The starting design is an 89-residue helical minibinder, set against a sulfurtransferase from a Xanthomonadales bacterium, or possibly one domain of that enzyme.

Target sequence: MNDSLEVGNGDVLPLDEYGHLRNRDDWSPVVADRMAEQDGIELSNQHWLVIEILREYFDEFGIESPMRVLVSRLKMRGSGAWANSRALYQLFPEGPVRQGSRYGGLPIPLSCI

Starting design: SEEEELKRRLKRLIKKLALAIFLYARAIAKMLDKALDRIESSEELSEEDIEEIEEAIEDAKETVEDMLTIAKKILEKIKETLEELKEAQ

Structure prediction before any mutation:
Amino acid sequence: MNDSLEVGNGDVLPLDEYGHLRNRDDWSPVVADRMAEQDGIELSNQHWLVIEILREYFDEFGIESPMRVLVSRLKMRGSGAWANSRALYQLFPEGPVRQGSRYGGLPIPLSCI
Amino acid sequence: SEEEELKRRLKRLIKKLALAIFLYARAIAKMLDKALDRIESSEELSEEDIEEIEEAIEDAKETVEDMLTIAKKILEKIKETLEELKEAQ
Repeated sequence: MNDSLEVGNGDVLPLDEYGHLRNRDDWSPVVADRMAEQDGIELSNQHWLVIEILREYFDEFGIESPMRVLVSRLKMRGSGAWANSRALYQLFPEGPVRQGSRYGGLPIPLSCI
Repeated sequence: SEEEELKRRLKRLIKKLALAIFLYARAIAKMLDKALDRIESSEELSEEDIEEIEEAIEDAKETVEDMLTIAKKILEKIKETLEELKEAQ
């Protein structure tokens, strides 16, 4: 089990037992890219929009976003064409909220533990 | 020992249950506060105001349902751990 993540300049960031950032303040877009790379995913503009929504929801409420809210907020941003569960799971095969939370430097969703 | 590991797991699960309930209750309170703020924003509520209030209440309802789902899953794990502890004695 990896308990750290290596980023750009050789800095090493601590991870929790689930592979999520231990300290949210360590997060940056580089961290997101590194974590997605571990899953074989190259983050597209659609991925980044999902990550942004998840981070905003967590900042506001301190819990993970439900899928309904994620879909609704994507629609509000003009992303209605792909704001649905099928498209989201194509972007994040192991789960949009689970993988998006990890890439977004958020704790593992309580529903996943 | 196996018994000591089971006791540690049980303690961790109980603490996680308490934390999950606390975090979700706090989120629900914030959602309800948003509804109250909208109600208090003017003497006359527009159709948009009513829709925002309805959305906040629906968000709170869904969050209550999620909290219960998570709590039930943790309680089931606690039950399973207690059964294992009984078998280890």

On the binder's first helix, A27, K30, M31 and K34 gather around target F61, with both lysines also reaching target E60. Binder Y24 lies against target I63 and L110 and hydrogen-bonds to target E64, while binder K16 rests on target I113. On the second helix, D59 and E62 form salt bridges with target R68, and I70 meets the target loop at L110 and S111.

All structures and binding effects described here come from computation, not measurement. Each candidate is made from, and compared with, the best design so far, called the parent sequence.

## Candidate 1: A20P and Y24D

If A20P and Y24D were made, binding would probably be severely compromised. In the parent sequence, binder A20 grazes target L110, and binder Y24 lies across target I63 and L110. The variant has no reliable modelled placement. Proline can disrupt the first helix, and aspartate replaces a broad ring with a charge near target E64, so either edit could be responsible.

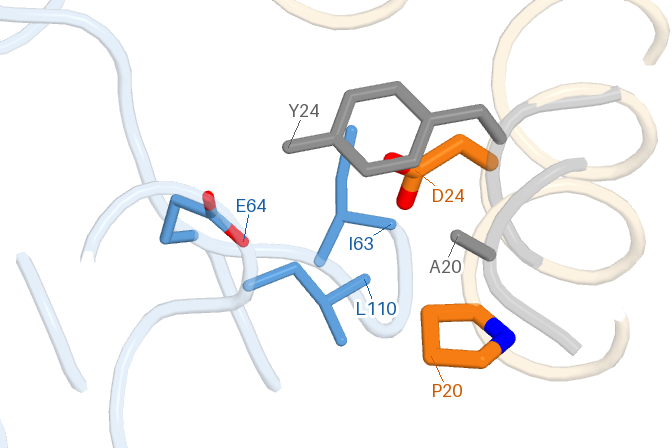
Y24D and A20P near target I63, E64 and L110, with the variant laid onto the earlier design's pose and old side chains in gray, new ones in orange and target residues in blue. Only one of the repeated predictions is pictured each time, with dashes for its possible hydrogen bonds; only those that persist from model to model count as bonds in the text.

## Candidate 2: M31R and R38K

M31R with R38K is predicted to destabilize the complex greatly. Binder M31 ordinarily rests against target F61, whereas binder R38 has no lasting contact. No convincing bound arrangement emerges for the variant. Suspicion falls on the charge introduced at a nonpolar contact, though the edits are not separated.

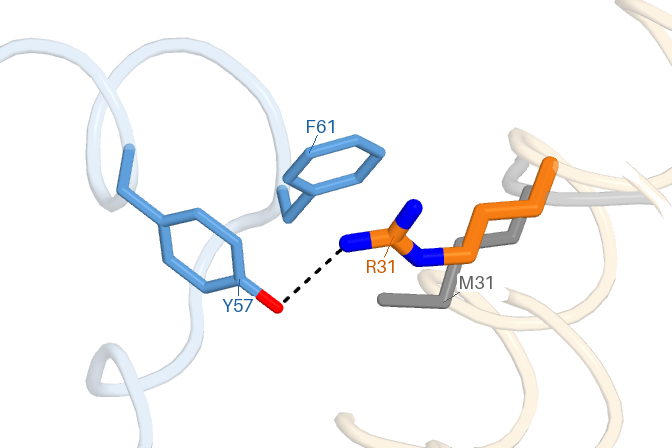
M31R beside target Y57 and F61.

## Candidate 3: M31H

Of the parent sequence and the M31H variant, the better predicted binder is the parent. Binder H31 still touches target F61 and adds a hydrogen bond to target Y57, yet the design loses ground. Flexible, nonpolar methionine probably fits the aromatic surface better than a rigid, polar ring.

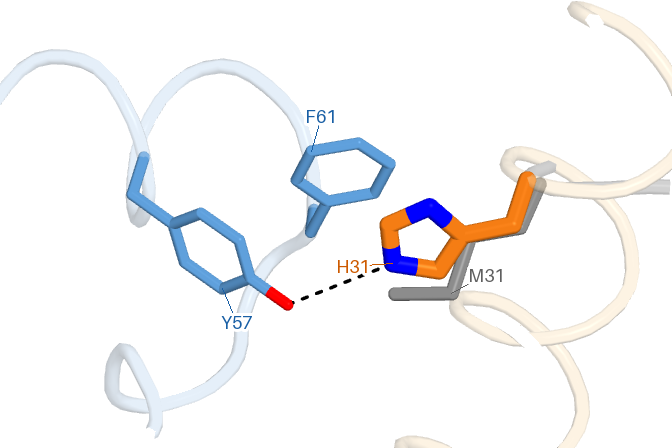
M31H beside target Y57 and F61.

## Candidate 4: K73R

The predicted affinity with K73R is essentially unaltered. Binder K73, on the second helix, has no persistent partner, while arginine reaches the backbone of target S111. That hydrogen bond may only repay the cost of ordering and desolvating a long side chain. The parent sequence keeps its lysine.

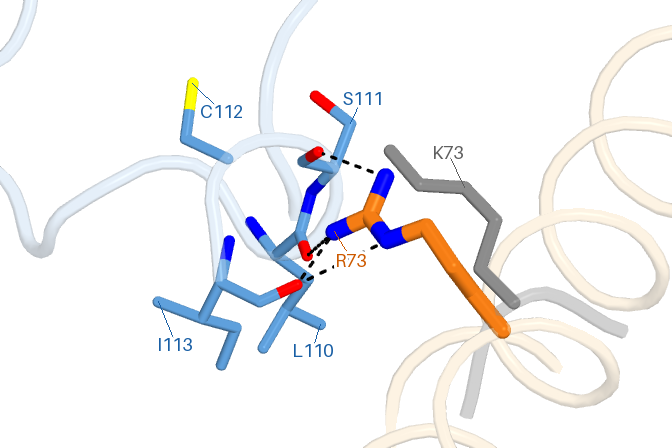
K73R near target L110, S111, C112 and I113.

## Candidate 5: K34F and I70K

The variant with K34F and I70K shows a large loss in computed affinity. Binder K34 pairs with target E60 and leans on target F61, but phenylalanine holds neither contact. Binder K30 also loses its hydrogen bond to the backbone of target E60. At binder position 70, lysine gains a salt bridge to target E64 and stays against target S111, but gives up target L110. The new ion pair apparently cannot offset the combined losses.

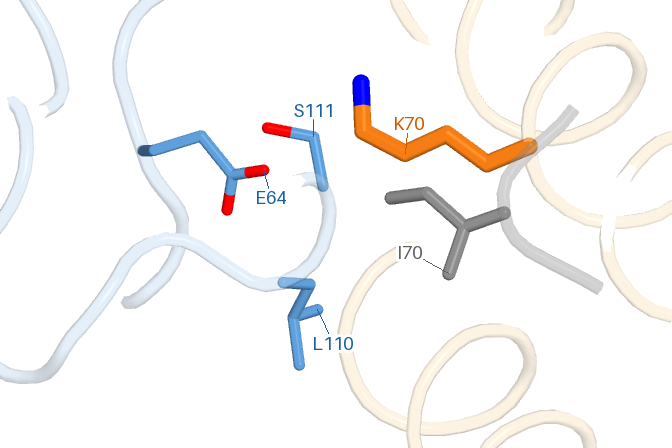
I70K near target E64, L110 and S111.

## Candidate 6: K30I and I70L

With K30I and I70L, binding would probably be about the same. Isoleucine at binder position 30 keeps the contact with target F61 but cannot hydrogen-bond to the backbone of target E60. Leucine at binder position 70 retains target L110 and lets go of S111. Preserving the nonpolar contacts seems sufficient here, although opposing effects could cancel. Neither edit is carried forward.

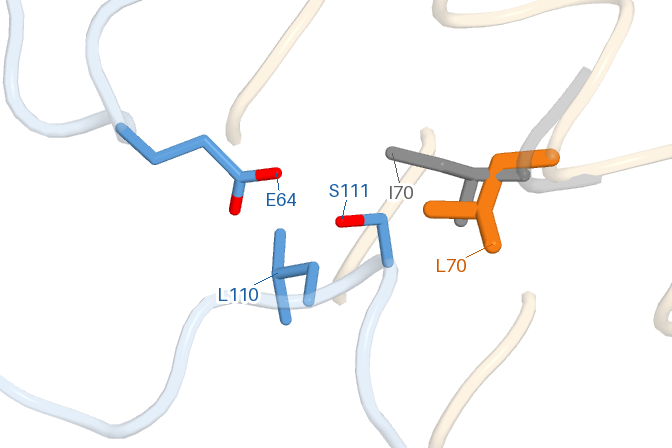
I70L near target E64, L110 and S111.

## Candidate 7: A27P and K77S

The expected outcome of A27P with K77S is a much less stable complex. In the parent sequence, binder A27 nestles against target F61 and I63, and binder K77 only brushes target I113. The variant cannot be placed with confidence. Proline, which lacks the amide hydrogen a helix needs, is the likelier cause at so close a contact, but a contribution from serine cannot be excluded.

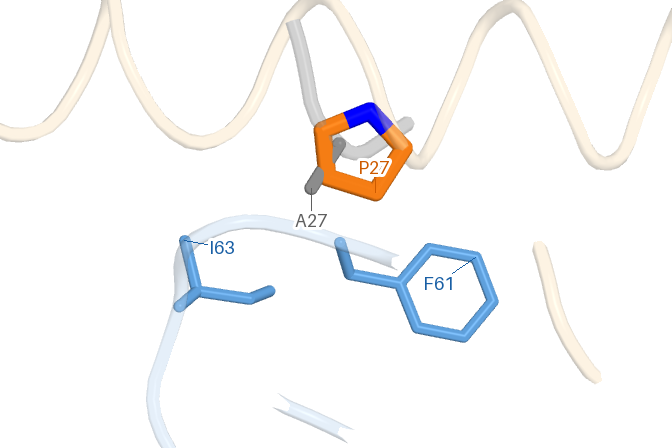
A27P beside target F61 and I63.

## Candidate 8: Y24T and I70E

Between the parent sequence and the variant with Y24T and I70E, the prediction favors the parent by a wide margin. Threonine at binder position 24 scarcely reaches target I63 and loses tyrosine's contacts with target L110 and E64. Glutamate at binder position 70 touches only target S111. Both edits withdraw nonpolar surface from target L110, a plausible shared cause.

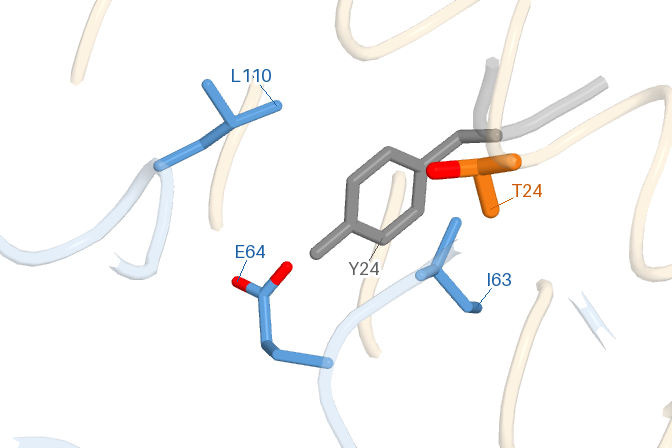
Y24T near target I63, E64 and L110.

## Candidate 9: K30M and M31R

Modelled affinity with K30M and M31R is badly compromised. Binder K30 and M31 both normally lie against target F61, and the variant finds no dependable binding position. Since position 30 accepts isoleucine in candidate 6, and M31R also appears in candidate 2, arginine is the stronger suspect, though it is never tried alone.

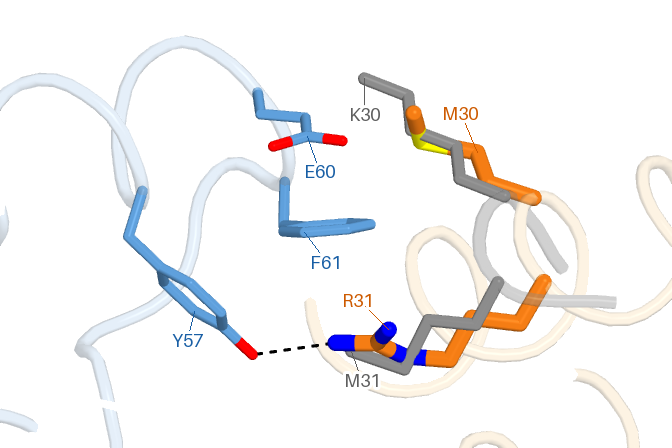
M31R and K30M near target Y57, E60 and F61.

## Candidate 10: E62Q

E62Q brings a gain in predicted affinity. Binder E62 lies against target P66 and forms a salt bridge with target R68. The neutral glutamine instead rests along that arginine, with a backbone hydrogen bond to it, and binder D66, a helical turn away, takes up a salt bridge to R68. Thinning the cluster of acids on the second helix may allow a better-placed pairing. This variant becomes the parent sequence.

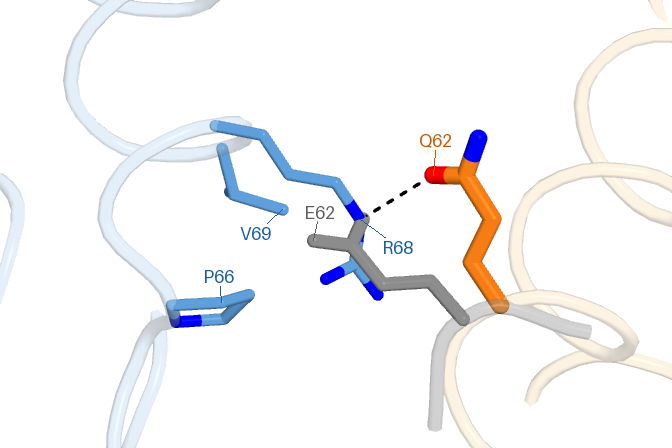
E62Q near target P66, R68 and V69.

## Candidate 11: A27T

If A27T were made, binding would probably be much weaker. Threonine keeps alanine's contacts with target F61 and I63 and adds a hydrogen bond to the backbone of F61, so the contacts alone do not explain the loss. A branched side chain may crowd this close approach, and threonine also favors a helix less than alanine does.

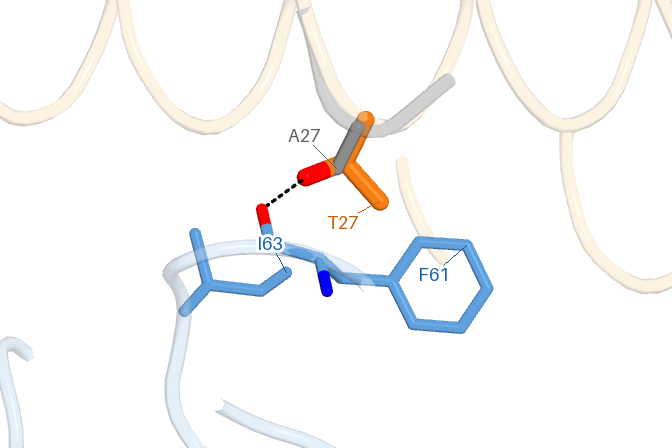
A27T beside target F61 and I63.

## Candidate 12: E3V

E3V leaves the predicted stability of the complex about unchanged. Near the start of the binder's first helix, neither glutamate nor valine engages the target. Binder K16 gains a hydrogen bond to the backbone of target I113, with no evident benefit. The edit is not kept.

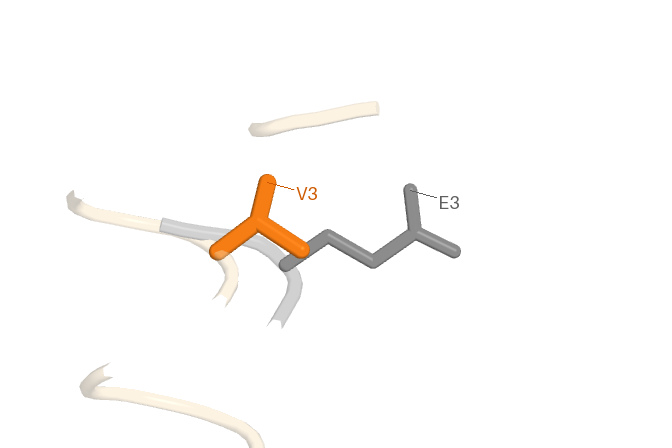
E3V, with no target residue close enough to be drawn.

## Candidate 13: D66N

Set beside the D66N variant, the parent sequence is the better predicted binder. Binder D66 forms a salt bridge with target R68, whereas asparagine merely skims target P66. The side chains are similar in size, which points to the lost charge. The same acid-to-amide exchange that helps at binder position 62 thus hurts one turn along.

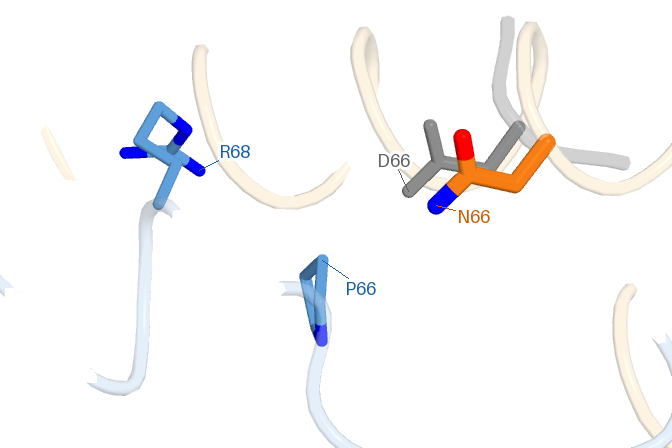
D66N near target P66 and R68.

## Candidate 14: K16R and A25P

With K16R and A25P, computed affinity is improved. Binder K16 rests on target I113, but arginine lies against target L110 and hydrogen-bonds to the backbone of target P109, L110 and C112. Its guanidinium group is well suited to a loop's exposed carbonyls. Binder position 25 stays clear of the target as alanine or proline. Arginine is the likelier source of the gain, although proline could reshape the helix and neither edit is isolated. Both pass into the new parent sequence.

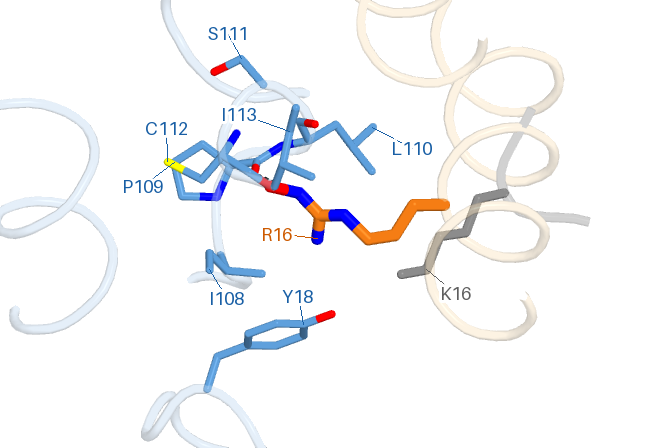
K16R near target Y18 and the loop from I108 to I113.

## Candidate 15: M31A and D33E

The variant with M31A and D33E suffers a steep loss in predicted affinity. Alanine at binder position 31 hardly reaches target F61, and binder position 33 makes no stable contact with either acid. Binder D59 regains a salt bridge to target R68 without rescuing the design. Lost coverage of F61 is the probable cause, in keeping with the other replacements of methionine.

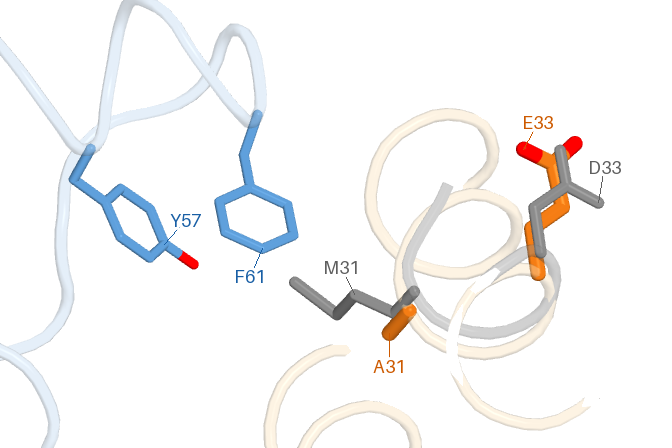
M31A and D33E, with target Y57 and F61.

## Candidate 16: R12N and I70M

Making R12N and I70M would probably compromise binding. In the parent sequence, binder R12 lies against target E17 and forms a salt bridge with it, and asparagine does neither. Methionine preserves the contacts of binder I70 with target L110 and S111. Meanwhile, binder R16 loses its hydrogen bonds to the backbone of target P109 and L110 and settles against target I113. The lost polar contacts may explain the decline, but it cannot be assigned to one edit.

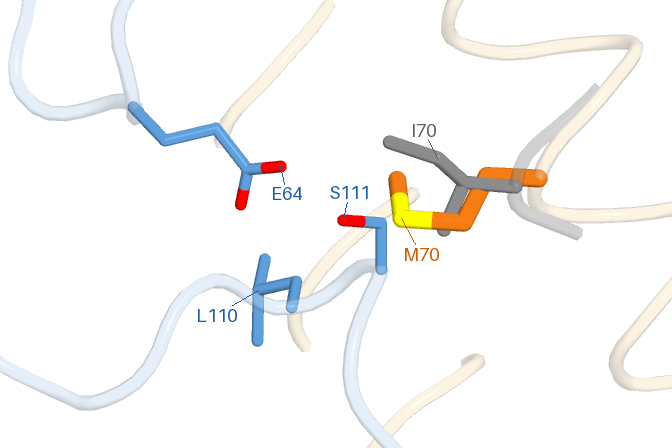
I70M near target E64, L110 and S111.

## The final design and what the target asks for

The best design overall is candidate 14, which carries E62Q, K16R and A25P. Its modelled interface is confident, and it is predicted to bind far better than the starting design.

Final design: SEEEELKRRLKRLIKRLALAIFLYPRAIAKMLDKALDRIESSEELSEEDIEEIEEAIEDAKQTVEDMLTIAKKILEKIKETLEELKEAQ

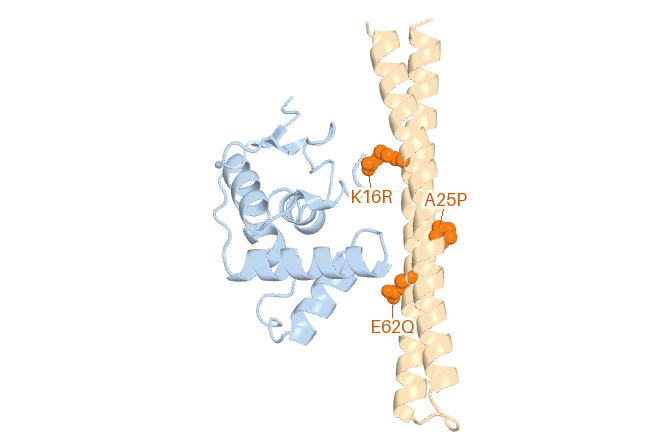
The whole final complex, with the target in pale blue, the binder in pale orange and side chains that differ from the start as orange spheres.

The predictions favor close nonpolar coverage of target F61, I63 and L110. On the binder, that means a small alanine at 27, a flexible methionine at 31, a large ring such as tyrosine at 24, and an aliphatic residue such as isoleucine or leucine at 70. Binder L19 also contacts target L110 in the final model, and position 30 appears to accept either lysine or isoleucine.

Around this core, the predictions favor arginine at binder position 16 for the backbone of the target's P109 to C112 loop, and neutral glutamine at 62 with charged aspartate at 66 for target R68. Binder R12 and K34, paired with target E17 and E60, seem worth keeping, though each is changed only alongside another edit.

The predictions argue against added bulk at binder position 27, polar or shortened side chains at 31, small replacements at 24 and charge at 70. Proline is best avoided at helical positions facing the target, such as 20 and 27, although it is tolerated at 25. A new hydrogen bond or salt bridge is no reason by itself to keep an edit, especially when it disturbs the fit against F61 or L110.